# Designing a nanobody against a clostridial sigma-28 factor

The surface this nanobody covers is a mostly helical face of a Clostridia RNA polymerase sigma-28 factor, where hydrophobic side chains lie beside an acidic patch and the N-terminal tail. The target sequence may represent a single domain of the protein.

Target: MKTFPQPLEAEEKQYYLQRLKEGDGQARDILVERNLRLVAHIVKKYQGTGEETEDLISIGTIGLIKAVTTFDSGKGSRLATYAARCVENVILS

Starting nanobody: DVQLVESGGGLVQPGGSLRLSCAASGRTFRKGAGGWFRQAPGKEREFVVAIDWRGRTADAVSLEGRFTISRDNAKNTVYLQINSLRPEDTAVYYCASIYWRDKGGSGRFSITIYWGQGTLVTVSS

Folding the sequences together gives this model.
Amino acid sequence: MKTFPQPLEAEEKQYYLQRLKEGDGQARDILVERNLRLVAHIVKKYQGTGEETEDLISIGTIGLIKAVTTFDSGKGSRLATYAARCVENVILS
Amino acid sequence: DVQLVESGGGLVQPGGSLRLSCAASGRTFRKGAGGWFRQAPGKEREFVVAIDWRGRTADAVSLEGRFTISRDNAKNTVYLQINSLRPEDTAVYYCASIYWRDKGGSGRFSITIYWGQGTLVTVSS
Repeated sequence: MKTFPQPLEAEEKQYYLQRLKEGDGQARDILVERNLRLVAHIVKKYQGTGEETEDLISIGTIGLIKAVTTFDSGKGSRLATYAARCVENVILS
Repeated sequence: DVQLVESGGGLVQPGGSLRLSCAASGRTFRKGAGGWFRQAPGKEREFVVAIDWRGRTADAVSLEGRFTISRDNAKNTVYLQINSLRPEDTAVYYCASIYWRDKGGSGRFSITIYWGQGTLVTVSS
């Protein structure tokens, strides 16, 4: 069974979200890496016959990158909710 | 270690075409995905198009098929063909390469992301 890095704690997430607003590309990459479990969770919905999990995770990660780079915390939504929508949209494309 | 070198940006007139290149040094494009994002002045970054190692593509619907991604595995290069250019396409275009890794063979996987520094495309009369 494949495993992914553990999610960020709430304090770490806020720190990296602030760094991201300041244009920190490393913060972007950390936020993506530490949310891979969300991508894997969503990919499970699409693991029908014929689709390889690694392929779905690779494409879904592009959706996660979109979510992290466009997330606006000031609008009251949570990153995970927004990211799930972005990941699903890319996978269904 | 992988470095991505973007090229092909510049000034073009509306209706023109441009081909961007993203060459990877050090490692081939293997399992994983390559893609293009862009950021216009004063706007959020947006997804443009992506391609996986099997050649499957996904693009942003709002771009109306004007953006085509391709890859040349022998040259470790991903291309973005931009057609029917509009002033709204003015942006810095960023290449990304996403690799799937098995950390130390333990069955623990991570994704390593490499980004280019961007190439400016300006569409203006």

All structures and changes in binding here come from computation, not from experiment. Numbering runs sequentially along each chain, without an antibody scheme, and residues are the nanobody's unless marked as the target's. Each variant is made from, and compared with, the template, meaning the best design so far.

## 1. What do Lys31→Val, Arg54→Thr, Arg108→Gln and Phe109→Thr do together?

Arg54 forms salt bridges with target Glu52 and Asp55. Phe109 rests on target Lys2 and Phe4, and its backbone hydrogen-bonds to target Thr3. Lys31 only grazes target Glu54, and Arg108 target Thr3.

Result: The variant underperforms in silico, with no reliable binding position. Removing positive charge beside an acidic patch may hurt, though no substitution is isolated.

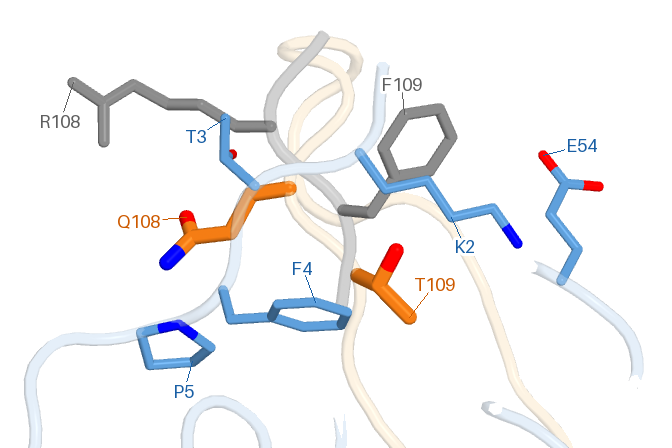
Phe109→Thr and Arg108→Gln near target Lys2, Thr3 and Phe4, with old side chains gray, new ones orange and target residues blue. Throughout, dashed lines are the polar contacts of just the one model drawn; the text goes by what most predictions agree on, which may be fewer bonds.

## 2. How do Arg56→Lys and Ser110→Pro fare?

In CDR2, Arg56 forms a salt bridge with target Glu51. In CDR3, Ser110 brushes target Glu33.

Result: The pair is predicted to bind worse, and its placement is uncertain. Lysine keeps the charge but has less reach, while proline constrains the backbone; either could matter.

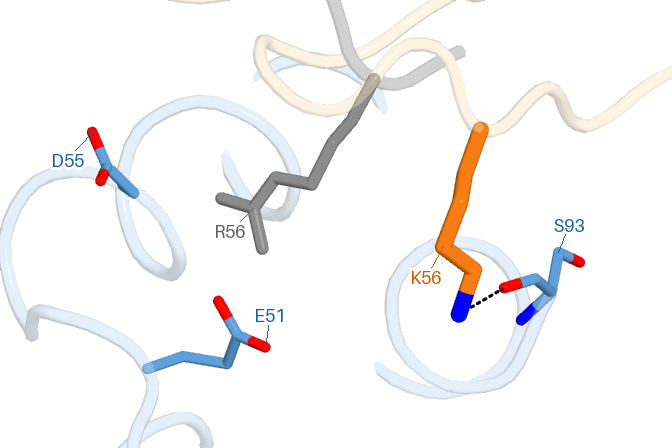
Arg56→Lys near target Glu51, Asp55 and Ser93.

## 3. What follows from Ala33→Gln, Arg108→Phe, Phe109→Leu and Ser110→Tyr?

Phe109 lies along the target's tail. The others make only glancing contact: Ala33 with target Ser58 and Ile62, Arg108 with target Thr3, and Ser110 with target Glu33.

Result: This variant scores below the template and finds no convincing fit. Larger side chains at 33 and 110 may crowd the interface.

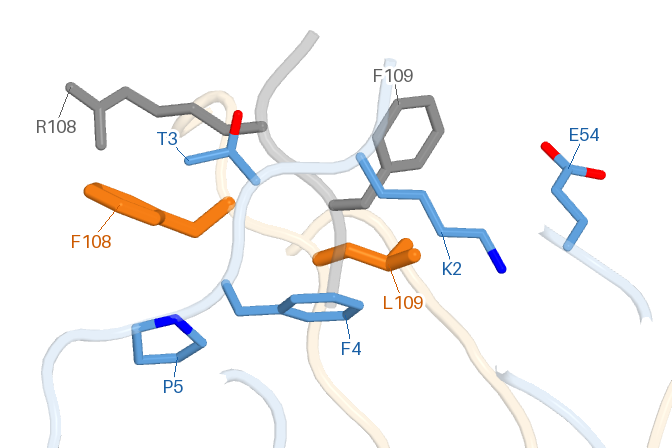
Phe109→Leu and Arg108→Phe near target Lys2, Thr3 and Phe4.

## 4. What about Gly107→Val with Phe109→Glu?

Both original residues form backbone hydrogen bonds with target Thr3, and Phe109 also meets target Lys2 and Phe4.

Result: The change is computed to be unfavorable, leaving no dependable complex. Branched valine may strain the loop, or glutamate may sit poorly beside target Phe4.

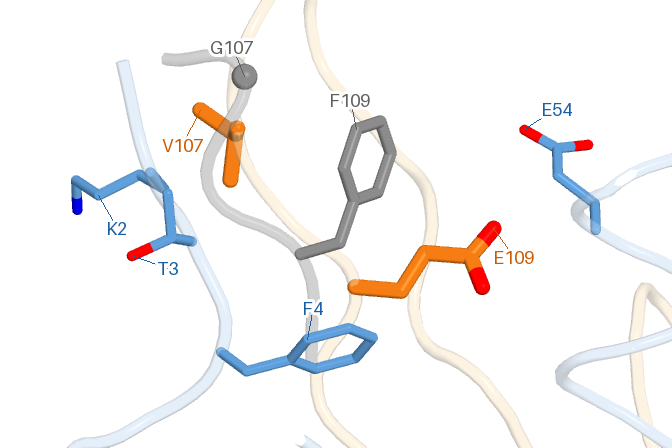
Phe109→Glu and Gly107→Val near target Lys2, Thr3 and Phe4.

## 5. What does Ser110→Asp do alone?

Ser110 is small and neutral, and just reaches target Glu33.

Result: By the model, the variant is less likely to bind, and its orientation is unresolved. Repulsion between the aspartate and target Glu33 is a plausible cause.

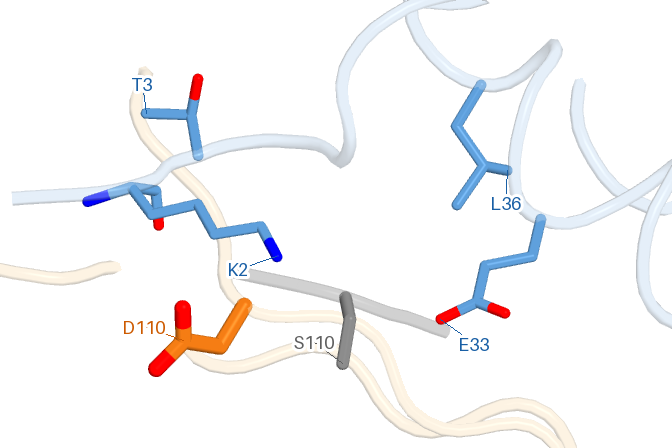
Ser110→Asp near target Glu33 and Leu36.

## 6. How do Ala33→Ser, Ile98→Leu, Phe109→Leu and Ser110→Ala combine?

Ile98 presses against target Ile62 and Ile65, and Phe109 against the target's tail. Ala33 skims target Ser58 and Ile62, and Ser110 target Glu33.

Result: The combination underperforms in silico and cannot be placed reliably. Each change is chemically modest, and the contacts do not identify a cause.

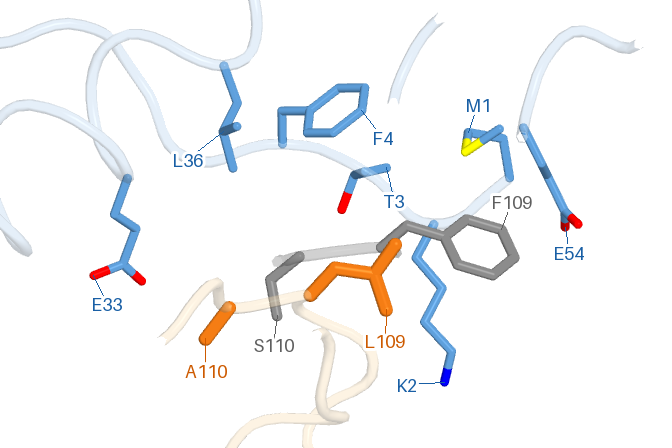
Phe109→Leu and Ser110→Ala near target Lys2, Phe4 and Glu33.

## 7. What happens with Ile111→Leu?

Ile111, in CDR3, sits against target Leu36 and Thr61.

Result: Leucine is predicted to bind worse, with no settled arrangement. Size and hydrophobicity are preserved, which suggests that this site is sensitive to where the side chain branches.

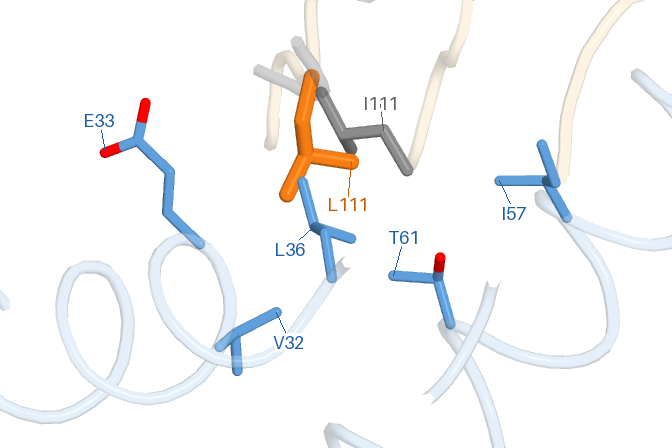
Ile111→Leu near target Leu36, Ile57 and Thr61.

## 8. How does Arg54→Lys with Ile111→Asp compare?

Arg54 pairs with target Glu52 and Asp55, while Ile111 covers target Leu36 and Thr61.

Result: The variant scores below the template, and its docking is doubtful. Burying aspartate against a leucine is probably costly, and lysine may not span the acids as arginine does.

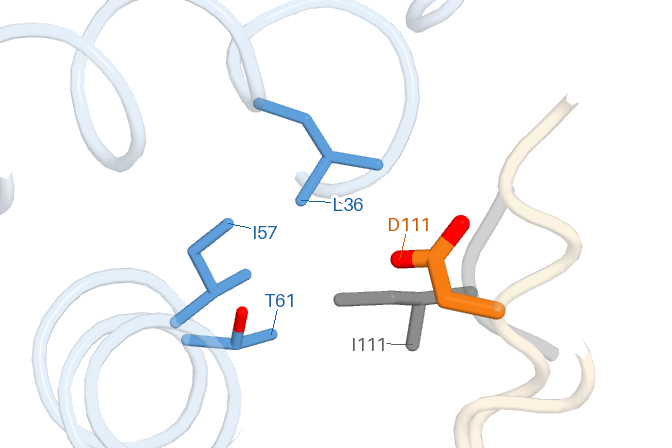
Ile111→Asp near target Leu36, Ile57 and Thr61.

## 9. What comes of Trp53→Tyr and Phe109→Asp?

Trp53 leans on target Asp55, and Phe109 on target Lys2 and Phe4.

Result: Together they are computed to be unfavorable, with no trustworthy geometry. The smaller ring at 53 may cover less surface, or a negative charge at 109 may suit the tail poorly.

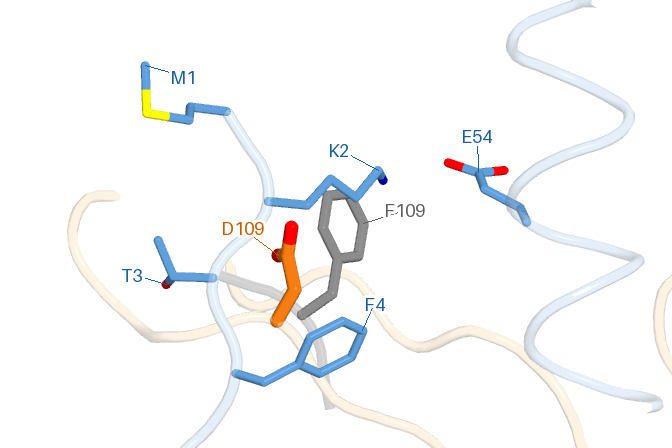
Phe109→Asp near target Lys2, Phe4 and Glu54.

## 10. What is the effect of Arg54→Leu?

Arg54 holds its positive charge between target Glu52 and Asp55.

Result: The model rates the variant less likely to bind and gives it no firm position. Leucine cannot form salt bridges, so this lone substitution suggests that they matter.

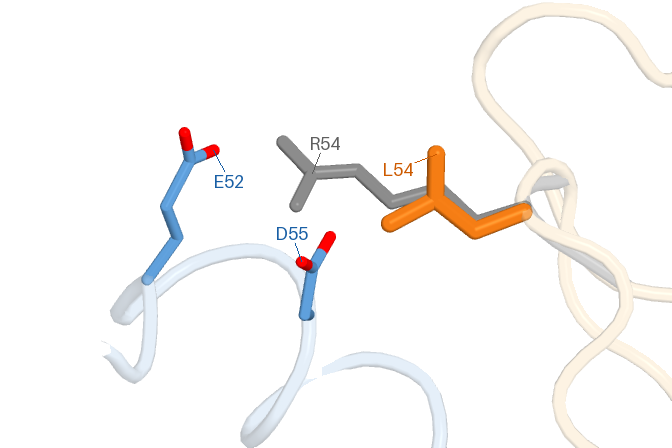
Arg54→Leu near target Glu52 and Asp55, with the variant overlaid on the template's pose.

## 11. How do Phe109→Glu and Ile111→Leu behave together?

Phe109 contacts target Lys2, Thr3 and Phe4, and Ile111 contacts target Leu36 and Thr61.

Result: The pair underperforms in silico, without a clear binding mode. Ile111→Leu is already unfavorable alone, and glutamate evidently does not rescue it.

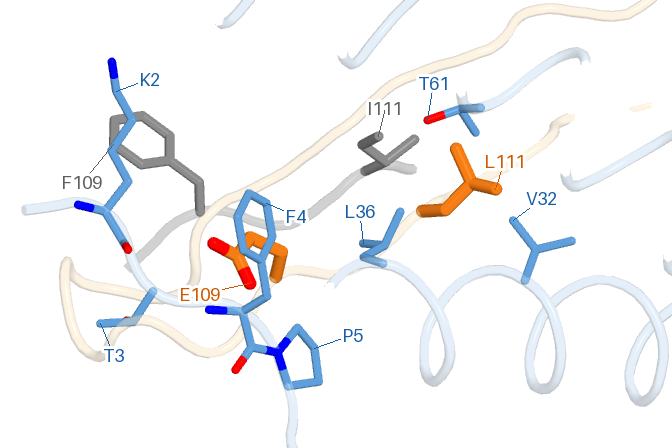
Phe109→Glu and Ile111→Leu near target Phe4, Leu36 and Thr61, overlaid on the template's pose.

## 12. What do Gly32→Asn, Ala50→Arg, Phe109→Leu and Ile111→Lys do?

Gly32 grazes target Ser58, and Ala50 touches target Ile62. Phe109 rests on the target's tail, and Ile111 on target Leu36 and Thr61.

Result: This variant is predicted to bind far worse, and no credible complex emerges. Long, charged side chains at 50 and 111 probably conflict with the hydrophobic surface.

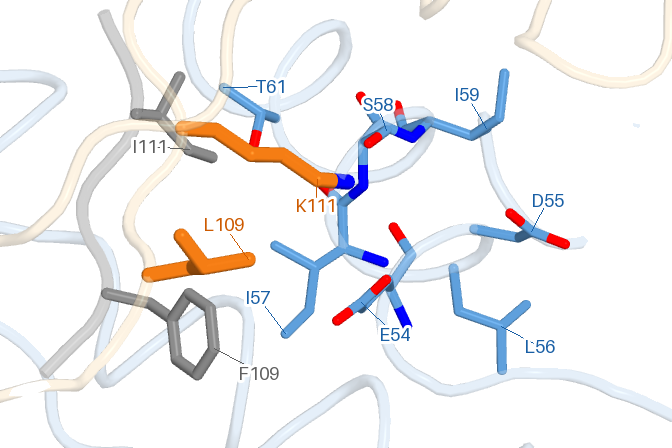
Phe109→Leu and Ile111→Lys with target Ile57, Ser58 and Thr61, overlaid on the template's pose.

## 13. What happens with Gly107→Asn?

Gly107 has no side chain and hydrogen-bonds through its backbone to target Thr3.

Result: The variant outperforms the template in silico and replaces it. Asn107 only brushes target Thr3, but Ile98 gains contact with target Thr61, Trp100 hydrogen-bonds to target Ser58, and Ser110 to target Glu33. The benefit may come from CDR3 settling differently.

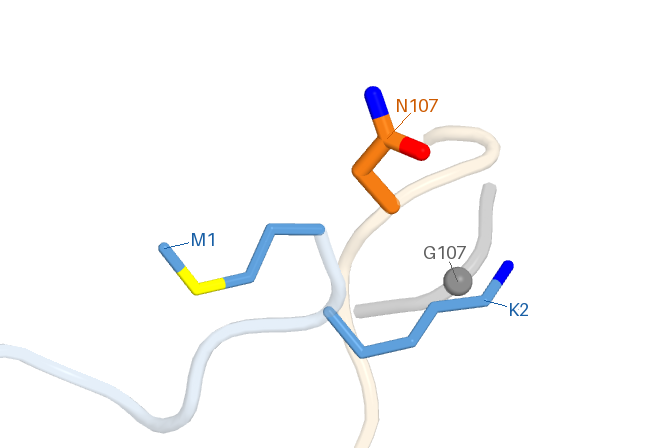
Gly107→Asn near target Met1 and Lys2.

## 14. How do Ala33→Arg and Phe109→Tyr fare?

Ala33 now sits against target Ser58 and Ile62. Phe109 touches target Lys2 and keeps its backbone bond to target Thr3.

Result: The pair scores below the template, with its placement in doubt. Arginine may be too large for the space alanine fills, though its effect is not isolated.

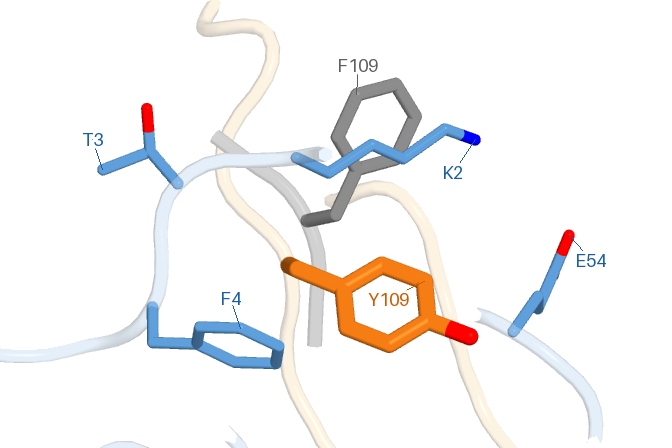
Phe109→Tyr near target Lys2, Thr3 and Phe4.

## 15. How do Asp52→Gln and Phe109→Tyr fare?

Asp52, in CDR2, lies close to the like-charged target Asp55. Phe109 meets target Lys2 and Thr3.

Result: Predicted to bind far better, this variant becomes the template. Gln52 rests on target Asp55 and Ile59, while Tyr109 keeps the backbone bond and lies against target Thr3 and Phe4. Arg56 reaches target Ile91, and Ile98 trades target Ile62 and Ile65 for target Ser58. Since variant 14 also carries Tyr109, relief of repulsion at 52 is the likelier explanation, though it is not tested alone.

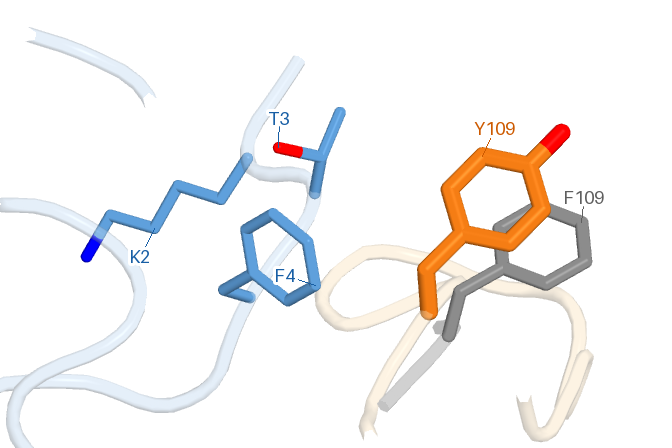
Phe109→Tyr beside target Lys2, Thr3 and Phe4.

## 16. What follows from Gln52→Tyr and Asn107→Gly?

Gln52 contacts target Asp55 and Ile59, and Asn107 now rests on target Phe4.

Result: The variant scores far below the template. Tyr52 lies on target Ile59 and Ile62, Gly107 recovers its bond to target Thr3, and Ile98 returns to target Ile62 and Ile65. Meanwhile Ala33 loses target Ser58, Arg56 loses target Ile91, and Ala58 loses target Ile59. This mix of gains and losses does not clearly explain so large a drop.

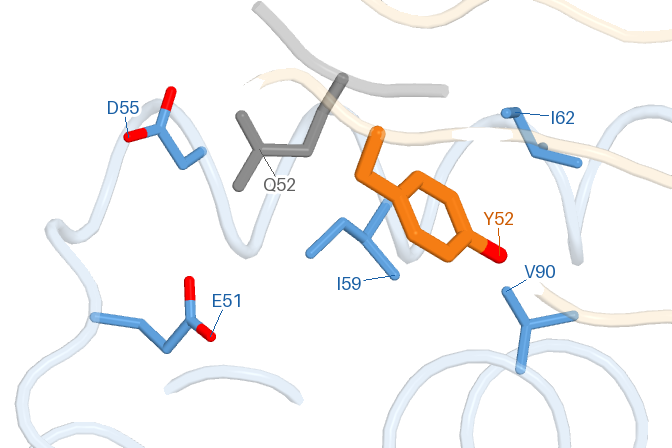
Gln52→Tyr near target Asp55, Ile59 and Ile62.

## 17. What about Gly34→Met, Gln52→Tyr, Ala58→Ser and Asn107→Gly?

Gly34 has no lasting contact with the target. Gln52 touches target Asp55 and Ile59, Ala58 target Ile59 and Val90, and Asn107 target Phe4.

Result: The set is computed to be favorable and is carried forward. Tyr52 spreads over target Ser58, Ile59 and Ile62, Ser58 of the nanobody grazes target Val90, and Gly107 bonds to target Thr3. Lys31, Arg54 and Arg56 gain packing on target Glu54, Glu52 and Ile59, respectively. Ala33 loses its packing, and Trp53 a hydrogen bond to target Asp55.

Only Gly34→Met and Ala58→Ser distinguish this from variant 16, so one or both account for the reversal. Met34 makes no steady target contact but might support the loops from within.

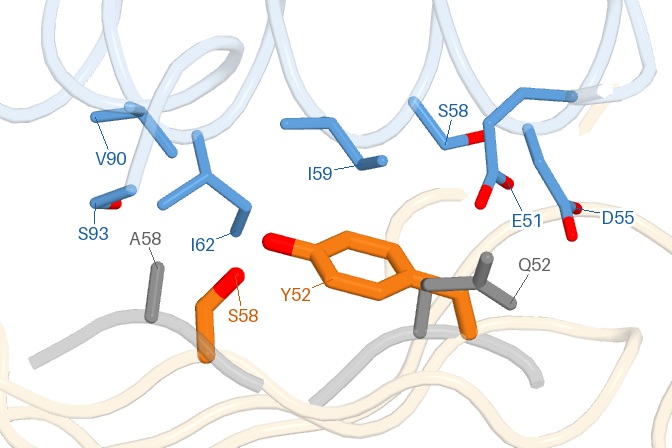
Gln52→Tyr and Ala58→Ser near target Ile59, Ile62 and Val90.

## 18. What is the effect of Ile111→Met?

In this template, Ile111 fits against target Phe4 and Leu36.

Result: Methionine makes binding less likely, by the model. It retains only target Leu36, while Trp100 loses target Lys2 and Ile113 loses a backbone hydrogen bond to target Glu33. A flexible, unbranched chain probably braces this region less well.

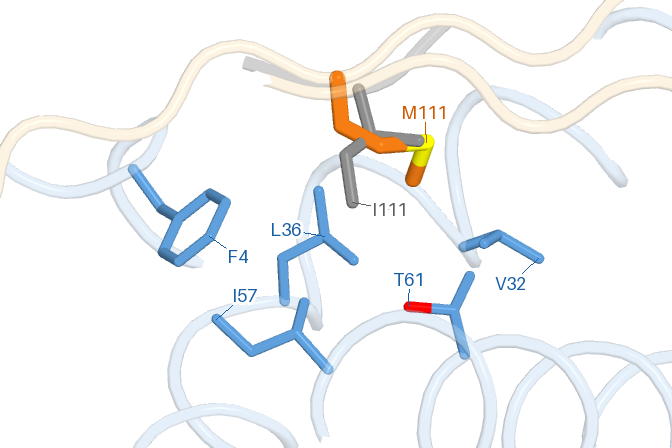
Ile111→Met near target Phe4, Leu36 and Thr61.

## 19. What do Ile98→Val and Tyr109→Gln do together?

Ile98 sits on target Thr61 and Ile62. Tyr109 covers target Lys2 and Phe4, with a backbone bond to target Thr3.

Result: The variant outperforms the template in silico and is kept. Val98 holds the same contacts, whereas Gln109 keeps only target Lys2. Arg56 gains a hydrogen bond to the backbone of target Val90, and Trp100 loses target Lys2. The contacts do not fully explain the gain, but a ring at 109 appears dispensable here.

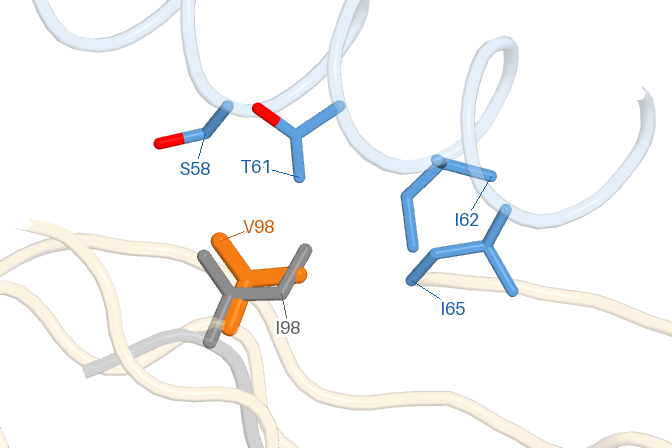
Ile98→Val near target Thr61, Ile62 and Ile65.

## What does this target want from a binder?

The best design overall is variant 19, which has a confidently modelled interface and is predicted to bind far better than the start. It carries Gly34→Met, Asp52→Tyr, Ala58→Ser, Ile98→Val and Phe109→Gln, with 107 back to glycine.

Final nanobody: DVQLVESGGGLVQPGGSLRLSCAASGRTFRKGAMGWFRQAPGKEREFVVAIYWRGRTSDAVSLEGRFTISRDNAKNTVYLQINSLRPEDTAVYYCASVYWRDKGGSGRQSITIYWGQGTLVTVSS

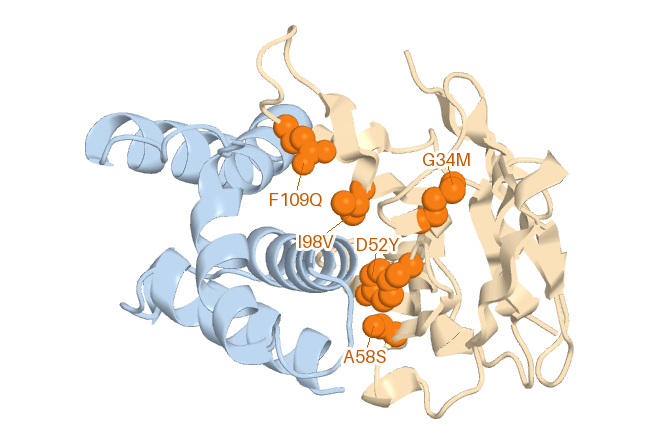
The final complex, with the target pale blue, the nanobody pale orange and side chains that differ from the start as orange spheres.

The predictions favor a hydrophobic center ringed by complementary charges. Phe37, Phe47, Ala50, Val98, Ile113 and Trp115 cover the surface around target Ile62 and Ile65, though most of these go untested. Trp100, also unvaried, spans target Phe4, Glu54 and Ile57. Isoleucine is preferred at 111, against target Phe4 and Leu36, where even leucine and methionine score lower.

At the acidic patch, the model favors Arg54 facing target Glu52 and Asp55, with Arg56 and Lys31 pairing with target Glu51 and Glu54. Position 52 does best when neutral, with tyrosine favored only in the design that also has Met34 and Ser58. Positions 107 and 109 depend on context, accepting glycine or asparagine, and an aromatic ring or glutamine, respectively.

The predictions argue against negative charge near target Asp55 or Glu33 and against removing Arg54. More tentatively, they disfavor acids at 109, bulk at 33, and charged side chains at 50 or 111.